Client: The target is a putative RNA-binding protein of the YhbY family, from Rhodocyclaceae, and the site is a patch of helices and neighbouring loops.

Target sequence: MLDITSEQRRALRARAHGLNPVVSIAQNGLSESVMREIARSLDSHELIKIRVYNDLREEREAYLKAICDQLDAAPVQHIGKLLVVWRPATEETAPTKARPAARRARAEPRRSKRSFQN

Starting minibinder: SRRRLIRELERLLEEARRFRRSGSSPEDGRRILEALRRAAEKLKDEEARRIAERFFRELEDIERRYGGGSRVFYAIAIVLIRFLLRKLREESSQ

A model of the two together, with the target as the first chain:
Amino acid sequence: MLDITSEQRRALRARAHGLNPVVSIAQNGLSESVMREIARSLDSHELIKIRVYNDLREEREAYLKAICDQLDAAPVQHIGKLLVVWRPATEETAPTKARPAARRARAEPRRSKRSFQN
Amino acid sequence: SRRRLIRELERLLEEARRFRRSGSSPEDGRRILEALRRAAEKLKDEEARRIAERFFRELEDIERRYGGGSRVFYAIAIVLIRFLLRKLREESSQ
């Protein structure tokens, strides 16, 4: 399970407010195919909302924990029958370094900033 | 054997599905947990074994919080059984 601060959690809740659910957990429960779908959605969106049709809140809460434990994600919110989870794909240097840095994020060239000559 | 273990897990899955709907006894819960531990020990995948251990800790915590044999216990046990079945089948098929 990924740990996040209260401040991070609050910011993620705000970001999640307008999201539509991208994955559903039906009465058959948290299947392996559903778990894989959640993992793919986290890889694509980092922050996702999951709709859960199960009636028991305790069961939904346990699903939230199981998802985060198995996928090393952070639990952000459980409201009604919705779960919000977060996992950064490559969180540190997001923009250029996001691995696709292969697009030659010519970051080095820009290193010459100081232009201060010896 | 591994095939026999897979069939045992399939039977436990059906049983856990029934218990999720109605609950059961703490003895039933412990029996299922012990069988799942034996299955997890047969996994060759070390990461899969670490994941299973997280589930075991969660199931023990659920047992403390909600009592043995609770519907919540079986909801999570089903997830673990499905995970173990997938891993054992993958290892068998290469």

How do they meet?

Consultant: All structures and binding outcomes here come from computation rather than measurement. The binder's helix 4 lies across target L30, E32, E58, E59, A62 and Y63. Its helix 3 reaches target D69 and Q70, and helix 1 contributes R20.

Client: What does the binder mutation V72F do?

Consultant: It ranks worse than the start, our baseline. V72 in helix 4 rests against target E58. With phenylalanine there is no reliable pose, perhaps because the ring needs too much room.

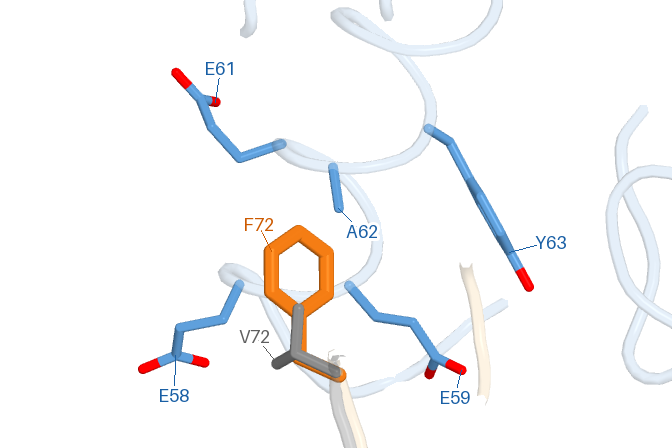
V72F near target E58, E59 and A62, with the old side chain gray, the new one orange and target residues blue. Only one of the repeated predictions is pictured each time, with dashes for its possible hydrogen bonds; the text goes by what most predictions agree on, which may be fewer bonds.

Client: And R20S with Y66H?

Consultant: The pair is predicted to be harmful. Binder R20 hydrogen-bonds to the backbone of target Q27 and forms a salt bridge with E59, while Y66 in helix 3 leans on target E58. Shorter replacements may lose that reach, but the variant cannot be confidently placed.

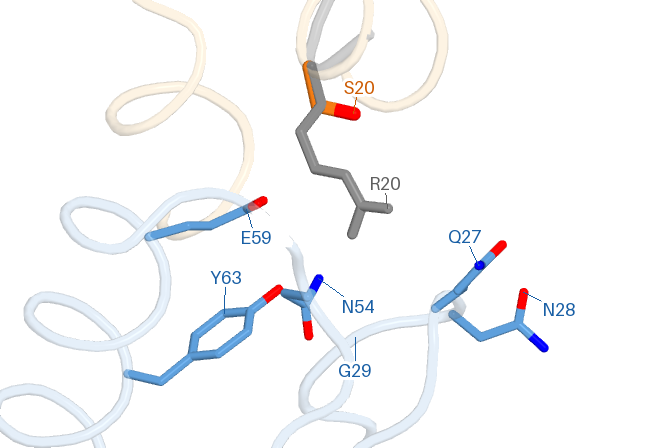
R20S near target Q27, N28 and E59.

Client: What about R54M and I76W?

Consultant: They underperform in silico. R54 in helix 3 bonds to target D69's backbone and pairs with D72; I76 in helix 4 sits against target A62 and Y63. No clear pose emerges, and either lost charge or added bulk could be responsible.

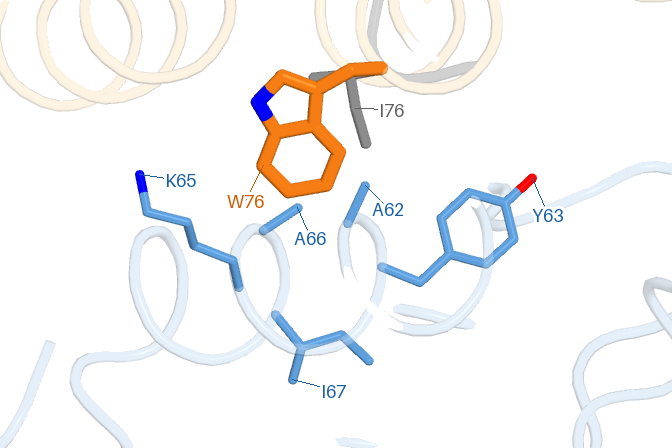
I76W beside target A62, Y63 and A66.

Client: R20E on its own?

Consultant: It is less likely to bind, by the model, and its placement is uncertain. An acid replaces the salt-bridge partner of target E59, plausibly turning attraction into repulsion.

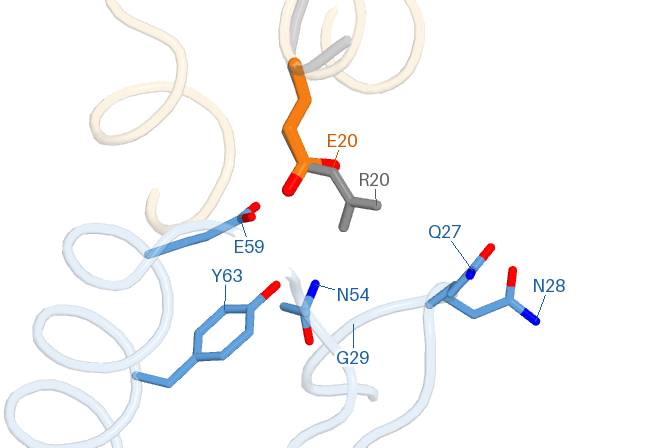
R20E near target Q27 and E59.

Client: How do E58R, Y66F and I76K fare?

Consultant: They rank worse, with no dependable pose. Binder E58 in helix 3 lies near target D69, so reversing its charge looks reasonable. However, binder position 66 also loses a hydroxyl, and lysine brings charge where isoleucine meets target A62 and Y63. These effects cannot be separated.

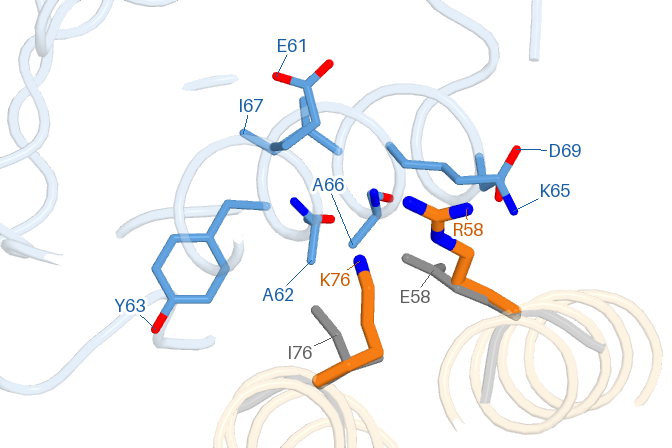
E58R and I76K with target A62, Y63 and D69.

Client: And R20Y, K44R and E58L?

Consultant: This combination is predicted to be harmful and leaves the pose unresolved. Leucine removes an acid near target D69, and binder K44, in a loop, has no lasting contact. Tyrosine cannot keep the salt bridge to target E59, which may be the cost.

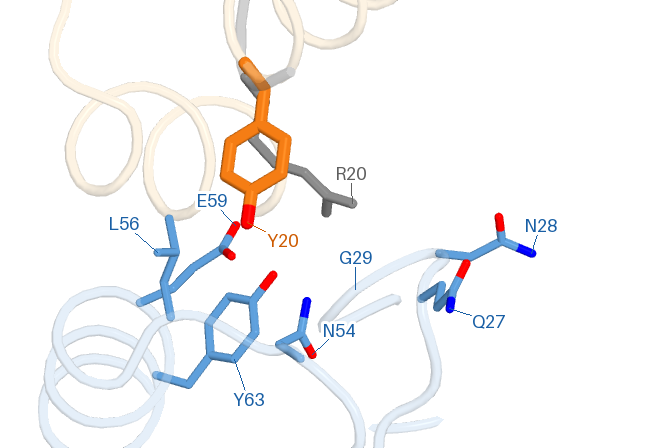
R20Y among target Q27, E59 and Y63.

Client: What happens with A75I?

Consultant: It underperforms in silico. A75 in helix 4 nestles against target E59. The variant has no convincing placement, suggesting little space for a branched side chain.

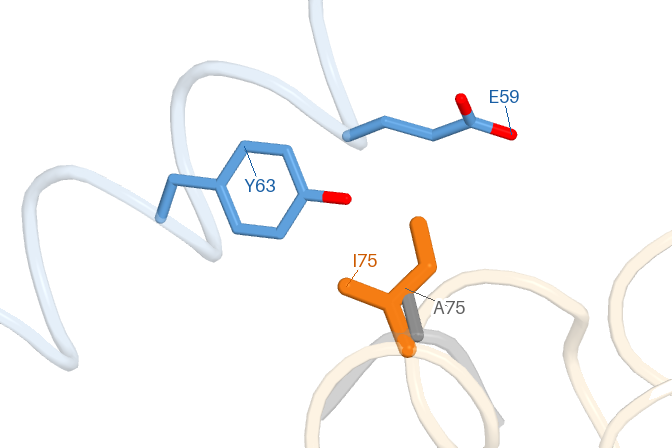
A75I beside target E59 and Y63.

Client: R54K, E58K and R82F together?

Consultant: They rank worse, so the start remains the baseline. R82 in helix 4 hydrogen-bonds to target N28's backbone, which a phenylalanine side chain cannot do, and both lysines alter the surface facing target D69. Without a trustworthy pose, the cause stays open.

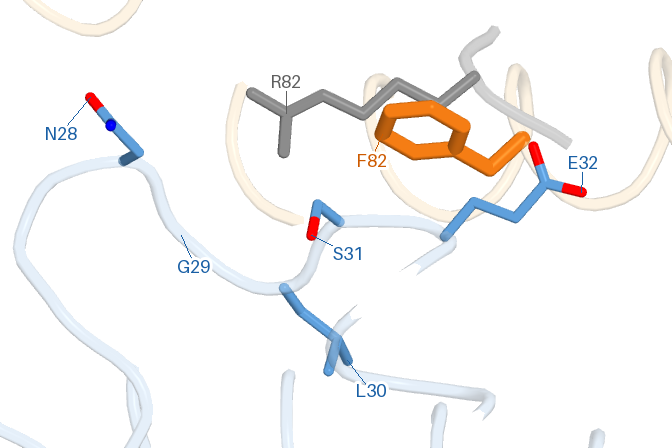
R82F near target N28, L30 and E32.

Client: What about R82N with R86S?

Consultant: This ranks better and becomes the baseline. Binder position 82 gives up its bond to target N28. Further along helix 4, R86 forms a salt bridge with target E32 but lies near target R36; serine hydrogen-bonds to E32 instead, possibly easing repulsion. Binder I51 also gains a backbone hydrogen bond to target Q70. Neither mutation can take sole credit.

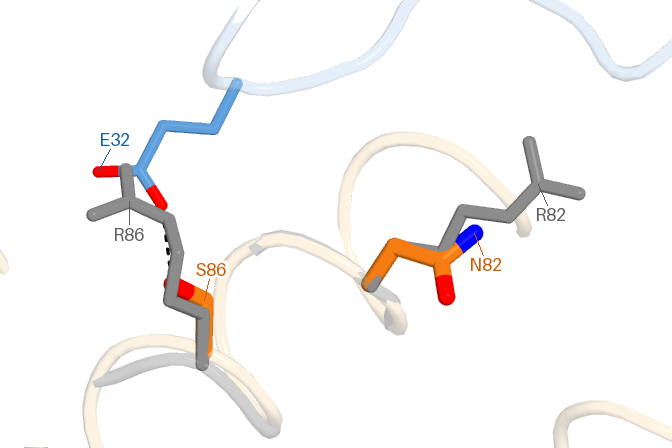
R86S and R82N with target E32.

Client: And E58K alone?

Consultant: By the model, binding is less likely. Binder E58 touches target A66 and D69. Lysine might pair with that aspartate, yet no reliable pose results; nearby target K65 may repel it.

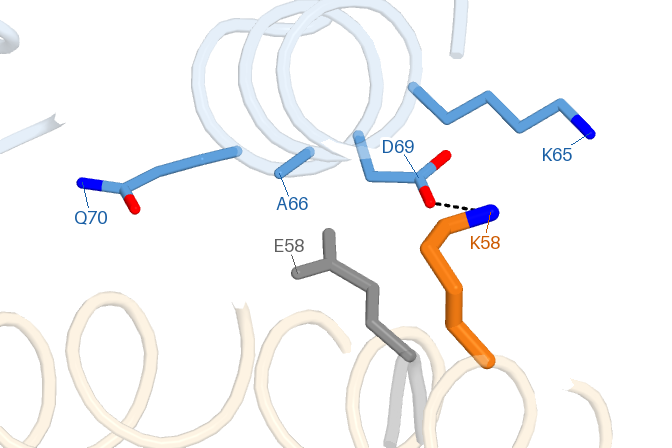
E58K near target K65, A66 and D69.

Client: How does R71F do?

Consultant: It ranks far worse, with no settled placement. R71 in helix 4 only grazes target L56 and E59, so its contacts don't explain so large a drop.

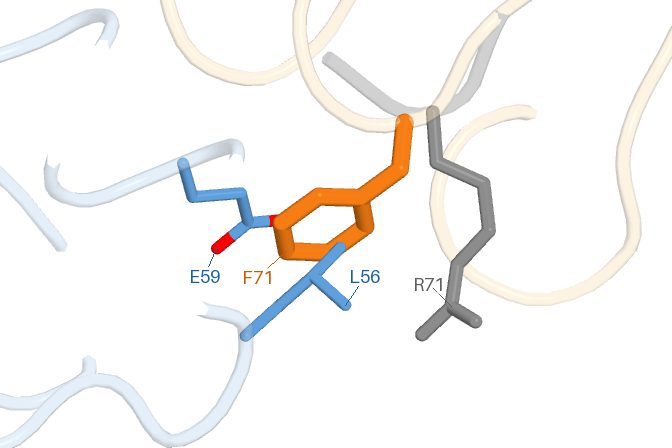
R71F beside target L56 and E59.

Client: What of I32V, F55L and E58L?

Consultant: They far outperform the baseline in silico, and all are carried forward. In helix 3, position 55 shifts from target Q70 to A66, while L58 lies against target K65 and A66, removing the like-charge pairing with D69. Binder R20 gains a hydrogen bond to target Y63, though hydrogen bonds to target Q70 disappear. Position 32, in binder helix 2, has no stable contact either way. Nonpolar cover for target A66 is a plausible explanation, but no mutation is isolated.

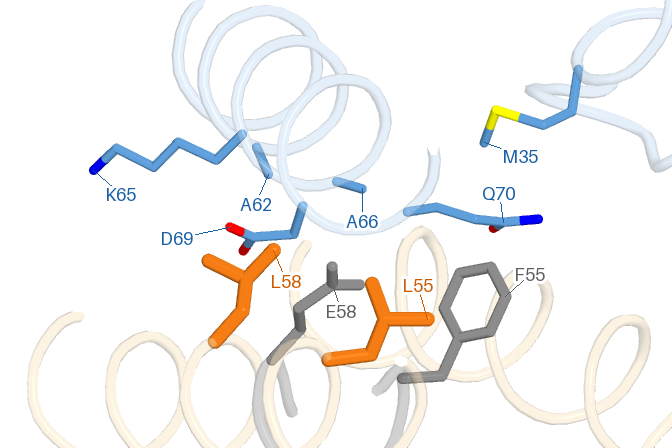
E58L and F55L with target K65, A66, D69 and Q70.

Client: And R54I, R71Q and I76P?

Consultant: These are predicted to be very harmful, and the pose is uncertain. Isoleucine cannot reproduce arginine's bond to target D69, and binder R71 only brushes target L56. Proline may distort helix 4 where it meets target A62 and Y63.

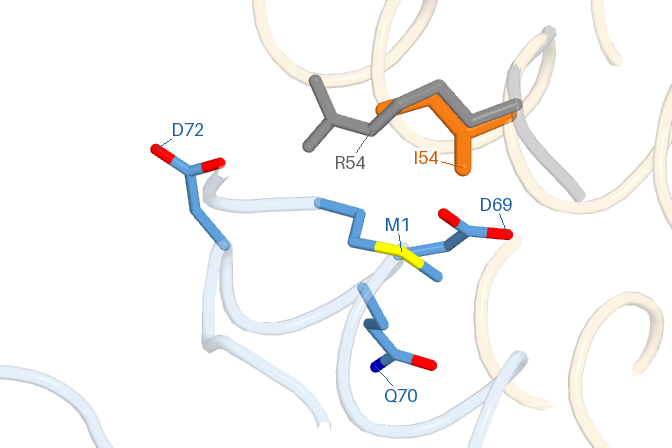
R54I near target D69, Q70 and D72.

Client: R54H by itself?

Consultant: It is predicted to be harmless, ranking about level, and the baseline keeps R54. Histidine loses the backbone bond to target D69 but still rests against that residue, while binder N82 gains contact with target E32. That bond appears dispensable.

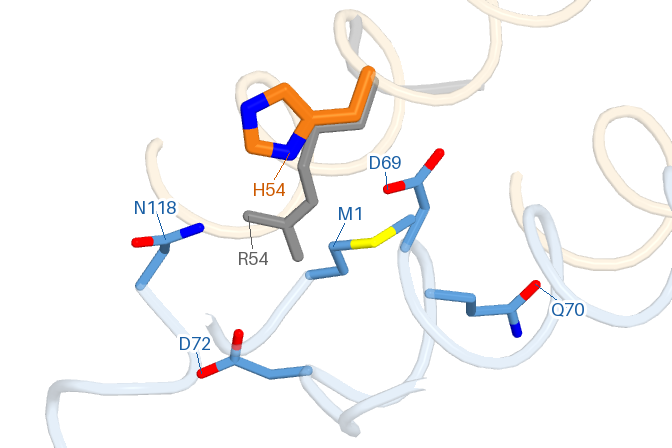
R54H beside target D69 and Q70.

Client: What does R65E do?

Consultant: It ranks worse. Binder R65 in helix 3 sits near target K65, so an acid looks attractive. But glutamate finds no steady partner, and binder R20 loses its bond to target Y63. Reversing a charge does not guarantee a salt bridge.

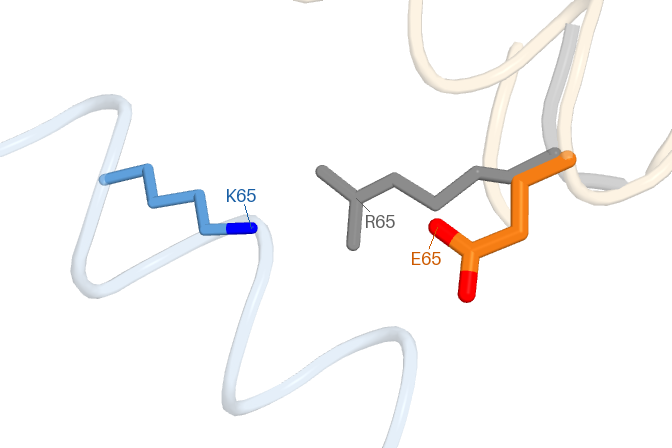
R65E with target K65.

Client: How about R54H, L58Y and N82H?

Consultant: This variant is far less likely to bind, by the model. Binder H54 hardly reaches target D69, position 58 trades target A66 for A62, and binder H82 meets target S31. Binder I76 also loses target Y63. Since R54H alone is tolerated, suspicion falls on the other mutations or the combination.

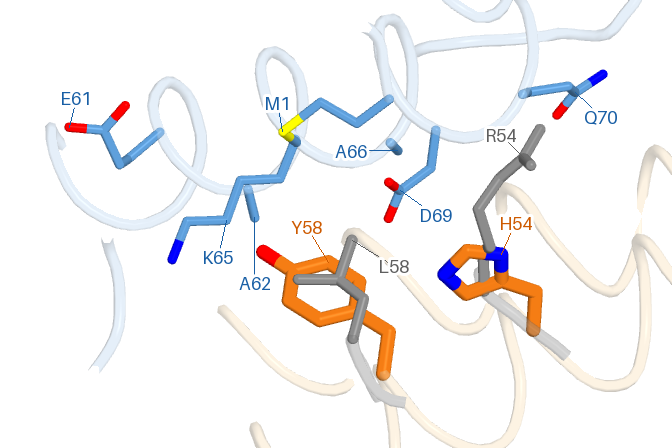
L58Y and R54H with target A62, K65, A66 and D69.

Client: And I51T?

Consultant: It is predicted to be helpful and joins the baseline. Threonine in helix 3 keeps isoleucine's contact with target Q70, and its smaller, polar side chain may suit that glutamine. Elsewhere, binder R20 gains a bond to target N28's backbone, and binder L55 and N82 settle against target Q70 and E32, respectively.

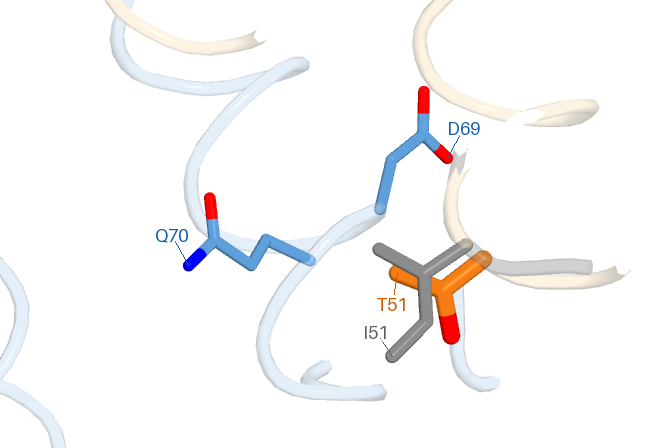
I51T beside target D69 and Q70.

Client: What about I76L?

Consultant: It underperforms badly in silico. Isoleucine fits against target A62 and Y63, whereas leucine merely skims A62 and A66. Binder V79 picks up target Y63, but the bond to target N28 and binder N82's packing against target E32 vanish. The side chains are isomers, so shape appears to matter.

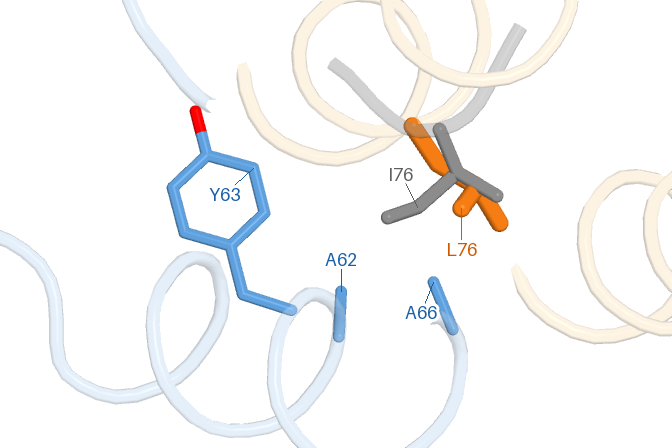
I76L with target A62, Y63 and A66.

Client: Which design is best overall?

Consultant: The one carrying I32V, I51T, F55L, E58L, R82N and R86S, which ranks far better than the start and has a confidently predicted interface.

Its sequence: SRRRLIRELERLLEEARRFRRSGSSPEDGRRVLEALRRAAEKLKDEEARRTAERLFRLLEDIERRYGGGSRVFYAIAIVLINFLLSKLREESSQ

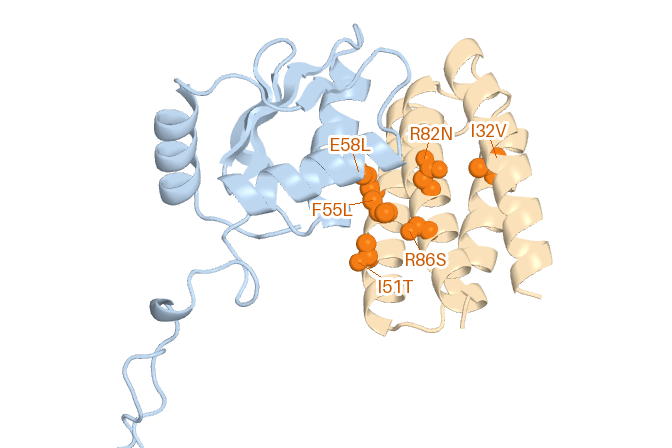
The final complex, with the target pale blue, the binder pale orange and side chains that differ from the start as orange spheres.

Client: So what does this target want from a binder?

Consultant: The predictions favor a closely fitted nonpolar face on helix 4: compact V72 and A75 against target E58, E59 and Y63, isoleucine at 76 against target A62 and Y63, and V79 on target L30. On helix 1, they favor arginine at 20, joining target E59 and the backbone of Q27 and N28.

On helix 3, they favor threonine at 51 beside target Q70 and leucines at 55 and 58 over target A66. The leucines are supported only as part of a group, as are the smaller, neutral polar residues at binder positions 82 and 86.

They discourage extra bulk at binder positions 72 and 75, even a conservative swap at 76, phenylalanine at 71, and charge reversals at 20, 58 or 65.